# Substitutions in a minibinder against a NadR/Ttd14 AAA domain-containing protein

The target is a NadR/Ttd14 AAA domain-containing protein.

Target sequence: MSSVNRVVILGAESSGKSILAEALAAHYQTLWVPEYLREFVEQNQRVPKAEEQILIARTQVQREAELLKQAKQWLFCDTGPIMTAIYSRHYFGEPDAELAELELSHQYDFCIVTAPDFPWQPDGLQRESAYVRDRVHQEVLDVLDEREIPFLLVEGNTRSRLEQVQFALSFLLS

Starting binder sequence: QHLGSEEDRRELLAKMDEILRAYKETGKFNKYFSEFARLNKEYGATYEEFRELAKEAGRLEEFEDFLAYVQGR

This is the structural model for those sequences.
């Protein structure tokens, strides 16, 4: 019996995370977890406050758990607590203790990082610019290296990125 | 796709030897994992073909350490 593996896709805004997550789910005939932050902004007509970052991260994890029950072999997660903590540090300073604990305790089976090589465009979250995107990208890499979390940096168009991910996932199955 | 020519096989072997040697010297897994993904795209080699080439290069131990790291072991 094989358990379902969770693959998180991290990356700065406008780097193609959602596009890749959806394409991977279609390719592997499974599910993907959309970024809850987008829903929060749509529902509340504002970006979340510092004290709401733990809610954002917890909701993302809850959505993962719900979809994991239905997924087959892989579940592709568009972001996770690591990204919430990175953005919280960038905009609000130190994350609160609950967010910091969740970031460290919630683990994925593999991590993909999308390179910031797509044309930058605003996505309505009002948290990034081209300059901020590059800074966030570097912080994602630094955090993953510091925590010794294995990851694959994917580049190029979606088709090329799918091929890169397929290769990486073959290592997990061997 | 599988490796189709002896020339491609020799080129890939040389590049793998270089990457695995650099990995052994630096311990920088994530950089060299991305380089392996690039080689796979360029040559179309399977996991089994990469493993056999690493064995032929005398780099099987480095390749197995690399695999263990990816698998979280």
């Amino acid at each position: 019996m094989s358990s379902v593996n969770r693959v998180v896709i991290l990356g700065a805004e406008s780097s193609g995370k959602s596009i890749l997550a959806e394409a991977l789910a279609a390719h592997y005939q499974t599910l993907w977890v959309p970024e809850y932050l987008r829903e929060f902004v749509e529902q509340n007509q504002r970006v979340p406050k510092a004290e709401e970052q733990i809610l954002i991260a917890r909701t993302q994890v809850q959505r993962e758990a719900e979809l994991l029950k239905q997924a087959k072999q892989w579940l592709f997660c568009d972001t996770g607590p690591i990204m919430t903590a990175i953005y919280s540090r960038h905009y609000f300073g130190e994350p609160d203790a609950e967010l910091a604990e969740l970031e460290l305790s919630h683990q994925y089976d593999f991590c993909i990082v999308t390179a910031p090589d797509f044309p930058w465009q605003p996505d309505g979250l009002q948290r990034e610019s081209a300059y901020v995107r590059d800074r966030v990208h570097q912080e994602v890499l630094d955090v993953l290296d510091e925590r010794e979390i294995p990851f694959l940096l994917v580049e190029g168009n979606t088709r090329s990125r799918l091929e890169q991910v397929q290769f990486a996932l073959s290592f997990l199955l061997s | 796709q599988h490796l189709g020519s002896e020339e491609d096989r020799r080129e890939l072997l040389a590049k793998m030897d270089e990457i695995l040697r650099a990995y052994k010297e630096t311990g920088k897994f994530n950089k060299y994992f991305s380089e392996f993904a690039r080689l796979n795209k360029e040559y179309g080699a399977t996991y089994e073909e990469f493993r056999e080439l690493a064995k032929e290069a005398g780099r099987l131990e480095e390749f197995e350490d690399f695999l263990a790291y990816v698998q979280g072991r």

All structures and binding effects described here are computed, and none is measured experimentally.

## Variant 1

Binder tyrosine 69 changes to isoleucine and glutamine 71 to methionine. Tyr69 rests on target Pro150 and hydrogen-bonds to the Glu148 backbone, while Gln71 bonds to the target backbone at Phe171 and Ser174.

Predicted affinity is lower, and the starting design remains the parent sequence. The binder cannot be placed reliably, so contacts offer no explanation.

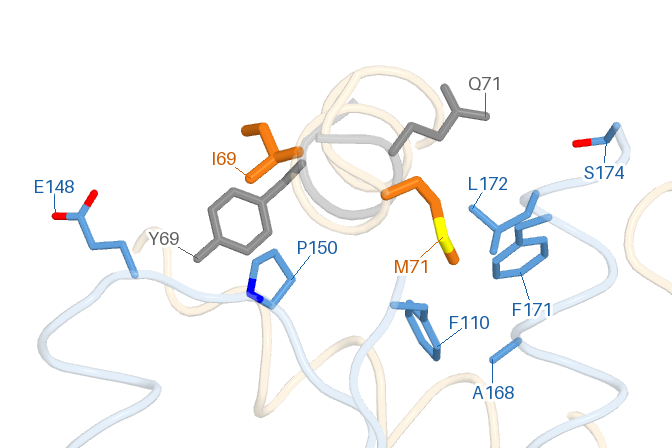
Tyrosine 69 to isoleucine and glutamine 71 to methionine, with old side chains gray, new ones orange and target residues, including Pro150 and Phe171, blue. These views use one predicted model apiece and draw its polar contacts as dashes; the text counts only contacts that most of the models share.

## Variant 2

Leucine 67, which contacts target Phe171, changes to lysine, and tyrosine 69, beside target Glu148 and Pro150, to isoleucine.

The predicted gain is large, and this becomes the parent sequence. Lys67 meets target Ser174, Ile69 keeps Pro150, and binder Phe36, Arg38 and Tyr47 add contacts. Lysine may suit the polar end of the target chain, although neither substitution is tested alone.

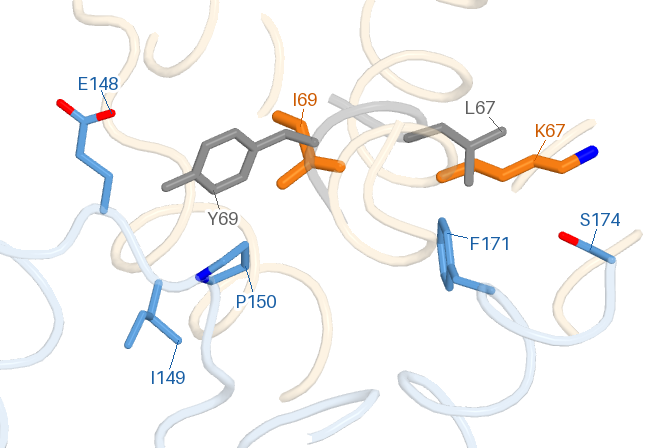
Leucine 67 to lysine and tyrosine 69 to isoleucine, near target Pro150, Phe171 and Ser174.

## Variant 3

Phenylalanine 33 changes to leucine and lysine 67 to valine. Phe33 sits among target Leu152, Ala168 and Phe171, and Lys67 touches target Ser174.

This variant is far inferior by the score and is not kept. Leu33 reaches target Phe110 but loses Ala168 and Phe171, while Val67 contacts Phe171. Binder Arg38 also loses its salt bridge to target Glu155. Leucine may fit this hydrophobic patch less well than a phenyl ring.

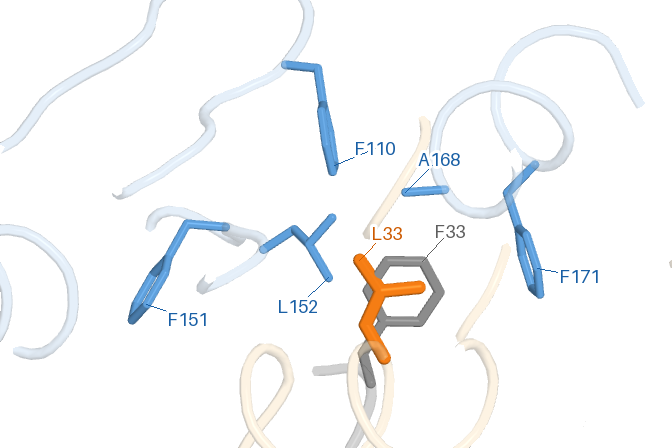
Phenylalanine 33 to leucine, with target Phe110, Leu152, Ala168 and Phe171.

## Variant 4

Asparagine 30 changes to methionine and valine 70 to leucine. Asn30 hydrogen-bonds to target Asp145 and the backbone of Ile149 and Phe151; Val70 lies against target Phe110, Phe171 and Leu172.

A large predicted loss leaves the parent sequence in place. Met30 touches target Pro150 and Phe151 without hydrogen bonding, and Leu70 loses Leu172. Leaving target backbone groups without a polar partner plausibly contributes.

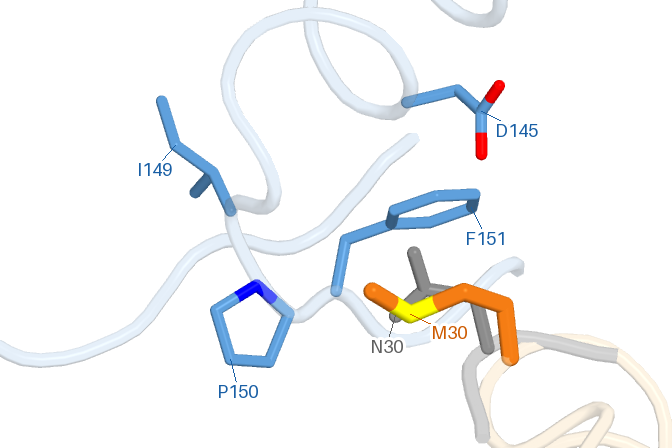
Asparagine 30 to methionine, beside target Asp145, Ile149, Pro150 and Phe151.

## Variant 5

Phenylalanine 33, against target Leu152, Ala168 and Phe171, changes to isoleucine, and phenylalanine 50, against target Phe167, to leucine.

Predicted affinity is much lower, and both are discarded. Leu50 keeps Phe167, but Ile33 trades its former partners for target Phe110. A shorter, branched side chain probably cannot span the patch.

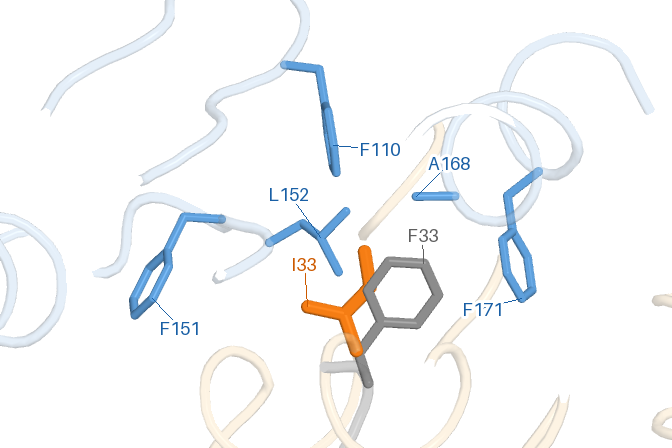
Phenylalanine 33 to isoleucine, with target Phe110, Leu152, Ala168 and Phe171.

## Variant 6

Phenylalanine 33, on that same patch, changes to tryptophan, and glutamine 71 to lysine. Gln71 hydrogen-bonds to the target backbone at Phe171, Leu172 and Ser174.

The result is a predicted loss, so the parent sequence stands. Trp33 preserves the phenylalanine's contacts, but Lys71 bonds only to Ser174, and binder Tyr47 and Phe66 lose contacts. Reduced hydrogen bonding at the target's end may contribute, as may the larger ring.

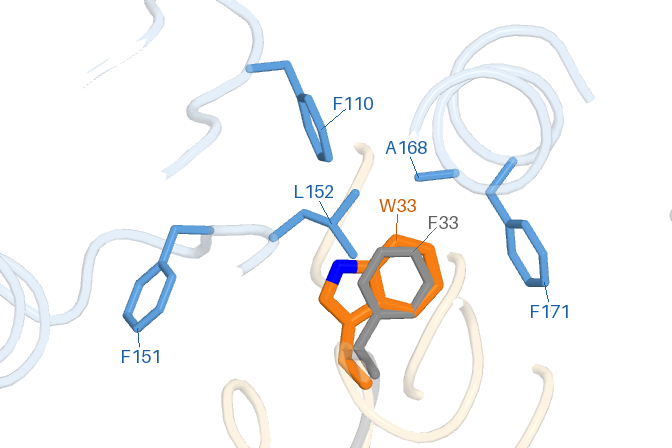
Phenylalanine 33 to tryptophan, among target Leu152, Ala168 and Phe171.

## Variant 7

Phenylalanine 33 to tryptophan is now paired with isoleucine 69 to valine. The old residues touch the target's Leu152 patch and Pro150, respectively.

By the score, the pair is far inferior and is dropped. Trp33 adds target Phe110 and Phe167, and Val69 keeps Pro150, but binder Phe36 leaves target Phe171. Tryptophan may crowd its neighbors despite touching more of the target.

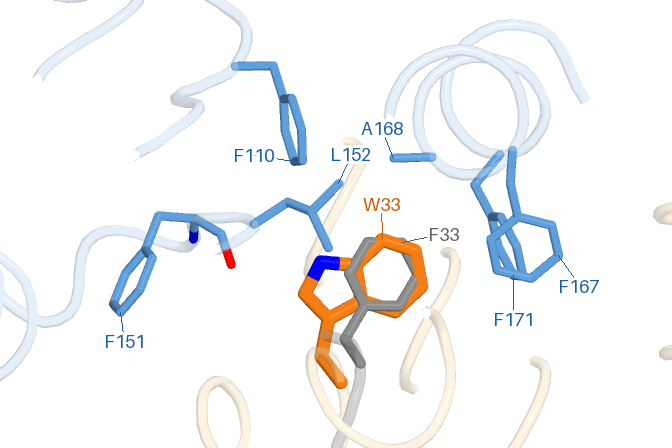
Phenylalanine 33 to tryptophan, with target Phe110, Leu152, Phe167 and Phe171.

## Variant 8

Phenylalanine 29, on target Pro150, changes to tyrosine, and arginine 38 to serine. Arg38 lies along target Glu155 and Gln164, forming a salt bridge with the former.

Predicted affinity is far lower, and neither is retained. Tyr29 still meets Pro150, whereas Ser38 only grazes Gln164. Serine seems too short to cover this site, though a cost from tyrosine cannot be excluded.

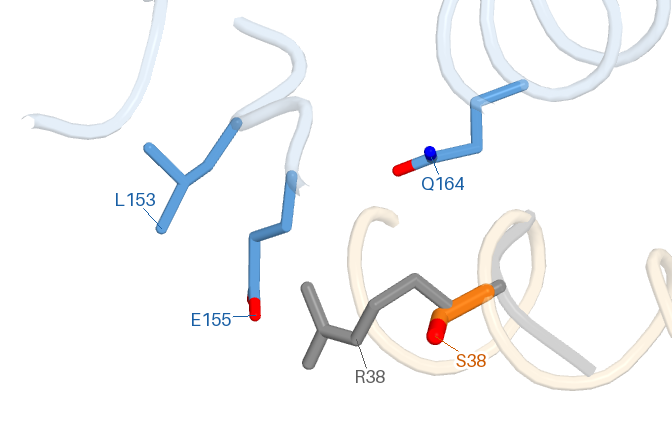
Arginine 38 to serine, near target Glu155 and Gln164.

## Variant 9

Asparagine 40 changes to tyrosine and tyrosine 47 to valine. Asn40 brushes target Phe167; Tyr47 contacts target Ser170 and Phe171 and hydrogen-bonds to Ser174.

The variant is inferior by the score and is set aside. Tyr40 lies against target Glu163 and Phe167, while Val47 touches only Phe167. The added packing may not repay the loss of tyrosine's reach and hydroxyl at position 47.

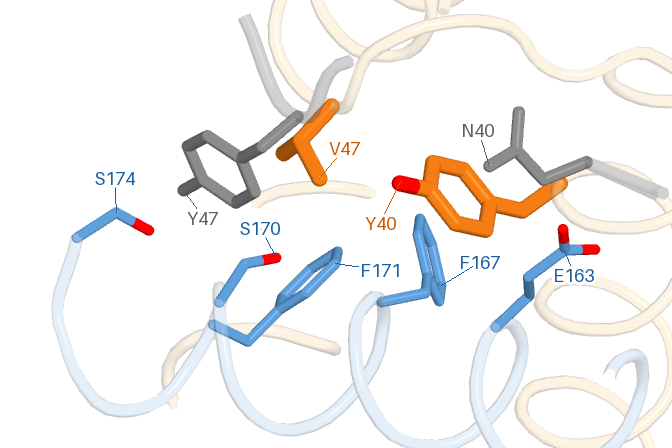
Asparagine 40 to tyrosine and tyrosine 47 to valine, with target Glu163, Phe167, Phe171 and Ser174.

## Variant 10

Asparagine 30, bonded to target Asp145, Ile149 and Phe151, changes to histidine, and isoleucine 69, on target Pro150, to methionine.

The predicted loss is large, and the parent sequence is unchanged. His30 touches Phe151 but makes none of these bonds, and Met69 scarcely reaches Pro150. Both may loosen the fit along this target segment.

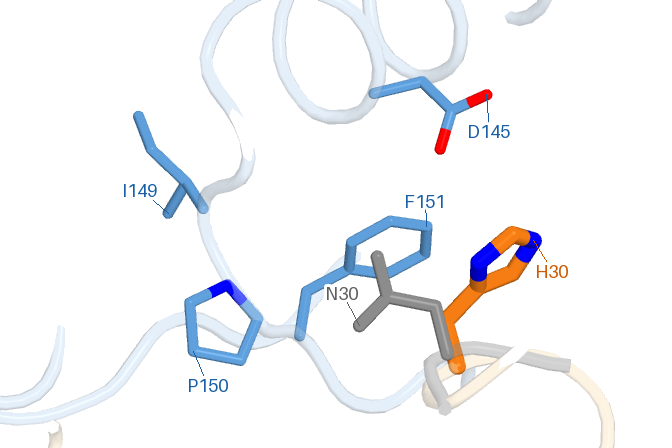
Asparagine 30 to histidine, beside target Asp145, Ile149, Pro150 and Phe151.

## Variant 11

Arginine 38, against target Glu155 and Gln164, changes to tryptophan, and lysine 41, which skims target Ser160, to alanine.

Predicted affinity is higher, and both substitutions enter the parent sequence. Trp38 covers the same residues without a salt bridge, and Ala41 lightly touches target Ser160, Glu163 and Gln164. A broad ring may compensate for the charge pair, or removing a flexible, little-used lysine may help.

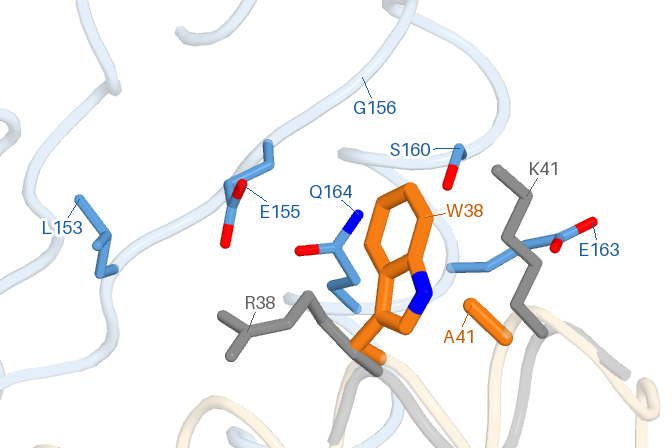
Arginine 38 to tryptophan and lysine 41 to alanine, near target Glu155, Ser160 and Gln164.

## Variant 12

Phenylalanine 29, on target Pro150, changes to isoleucine, and alanine 37, against target Gln164 and Phe167, to lysine.

A large predicted loss follows, and neither is kept. Ile29 has no stable target partner. Lys37 bonds to target Glu155, Gln164 and the Leu153 backbone, but binder Ser34 loses its own bond to Leu153. The lysine may displace a useful interaction while the missing ring leaves Pro150 less covered.

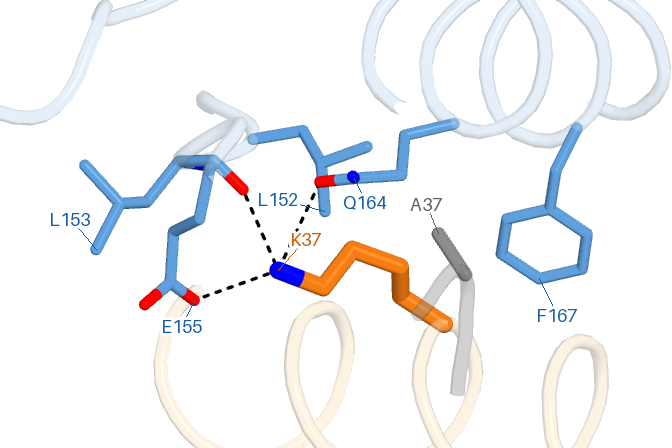
Alanine 37 to lysine, with target Leu153, Glu155, Gln164 and Phe167.

## Variant 13

Alanine 37, facing target Gln164 and Phe167, changes to phenylalanine, and phenylalanine 66, on target Phe171, to glycine.

Far inferior by the score, this variant is discarded. No reliable binding geometry emerges, so crowding at position 37 and helix destabilization by glycine remain conjectures.

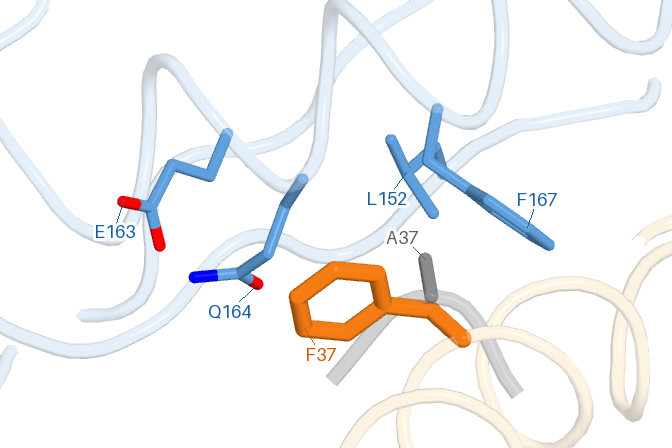
Alanine 37 to phenylalanine, with target Leu152, Gln164 and Phe167.

## Variant 14

Tyrosine 47 changes to alanine and valine 70 to glutamate. Tyr47 contacts target Ser170, Phe171 and Ser174, and Val70 contacts target Phe110, Phe171 and Leu172.

Predicted affinity is much lower, so the parent sequence stays. Ala47 makes only glancing contacts and loses the Ser174 bond, while Glu70 keeps valine's neighbors and adds target Ala168. Removing the ring and placing a charge among nonpolar residues could both be costly.

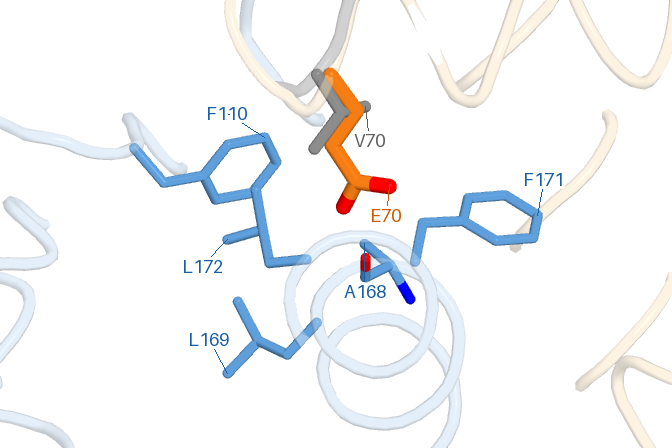
Valine 70 to glutamate, among target Phe110, Ala168, Phe171 and Leu172.

## Variant 15

Asparagine 30 changes to serine and phenylalanine 50 to alanine. Here Asn30 touches target Pro150 and bonds to the Phe151 backbone, while Phe50 meets target Phe167.

There is a predicted gain, and both are carried forward. Ser30 keeps the backbone bond, and Ala50 still contacts Phe167. Smaller side chains may let the binder settle more comfortably, but the contacts do not clearly explain the gain.

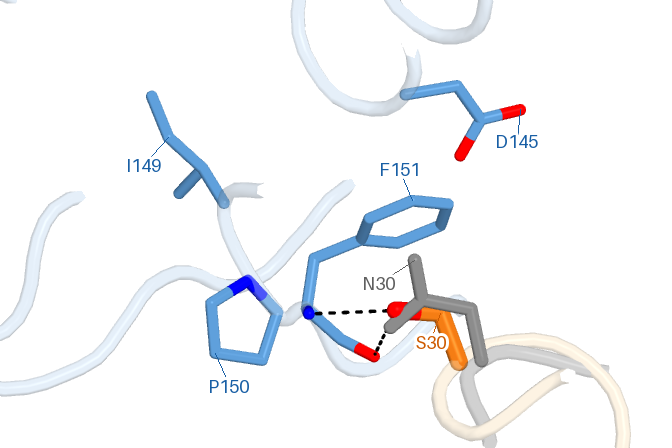
Asparagine 30 to serine, beside target Pro150 and Phe151.

## Variant 16

Serine 30, bonded to the target Phe151 backbone, reverts to asparagine, and tryptophan 38, on target Glu155 and Gln164, to arginine.

Predicted affinity is essentially unchanged, and the parent sequence is retained. Asn30 adds bonds to target Asp145 and Ile149, and Arg38 restores the Glu155 salt bridge. These polar interactions may only just repay the cost of shedding water.

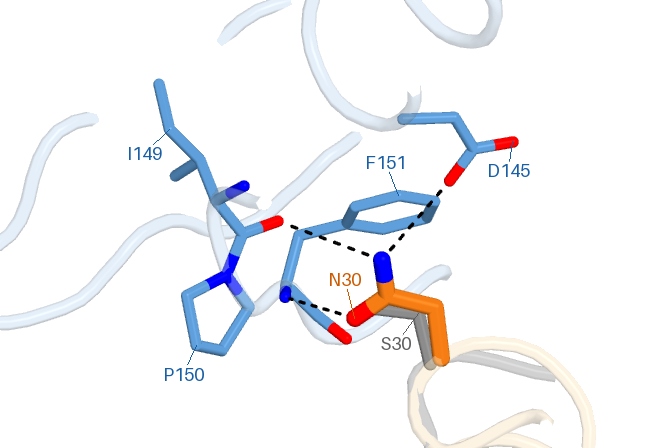
Serine 30 to asparagine, near target Asp145, Ile149 and Phe151.

## Variant 17

Tryptophan 38, on target Glu155 and Gln164, changes to arginine, and valine 70, against target Phe110, Phe171 and Leu172, to leucine.

The variant is comparable by the score and does not replace the parent sequence. Both positions keep their partners, and Arg38 regains its salt bridge. Leucine's apparent tolerance suggests that Met30 is the greater liability in variant 4, although the backgrounds differ.

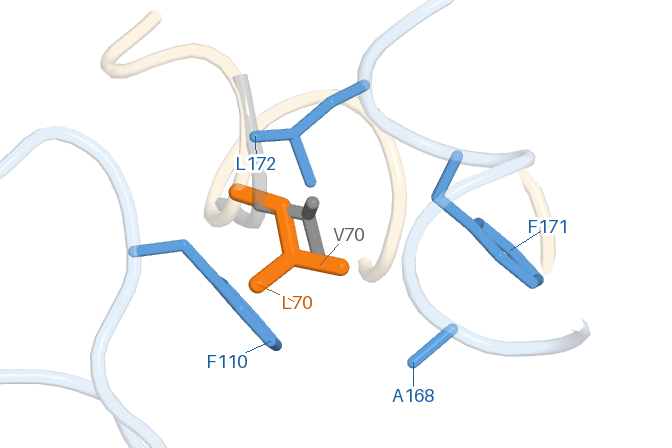
Valine 70 to leucine, with target Phe110, Phe171 and Leu172.

## Final sequence and target preferences

Variant 15 ranks best, with much higher predicted affinity than the start. It carries Ser30, Trp38, Ala41, Ala50, Lys67 and Ile69.

Final binder sequence: QHLGSEEDRRELLAKMDEILRAYKETGKFSKYFSEFAWLNAEYGATYEEARELAKEAGRLEEFEDFKAIVQGR

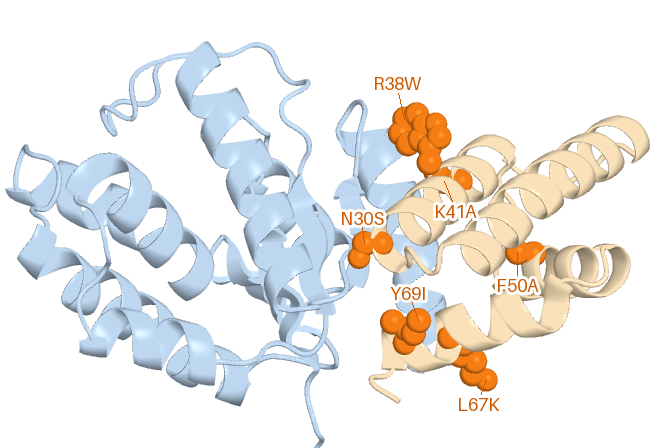
The final complex, with the target pale blue, the binder pale orange and side chains that differ from the start as orange spheres.

Because substitutions come in pairs, individual preferences are inferred. The predictions favor hydrophobic coverage around target Leu152, Phe167 and Phe171, with binder phenylalanine at 33, tyrosine at 47 and valine or leucine at 70, supported by Phe36, Phe63 and Phe66. Binder Phe29 and Ile69 cover target Pro150. Serine or asparagine at 30, together with Ser34 and Gln71, supplies hydrogen bonds to the target backbone. Tryptophan or arginine suits position 38, lysine suits 67, and alanine suffices at 41 and 50.

The predictions disfavor variants with an aliphatic residue or tryptophan at 33, bulk at 37, short side chains at 38 or 47, a negative charge at 70, or a residue at 30 that gives up the hydrogen bond to the target backbone.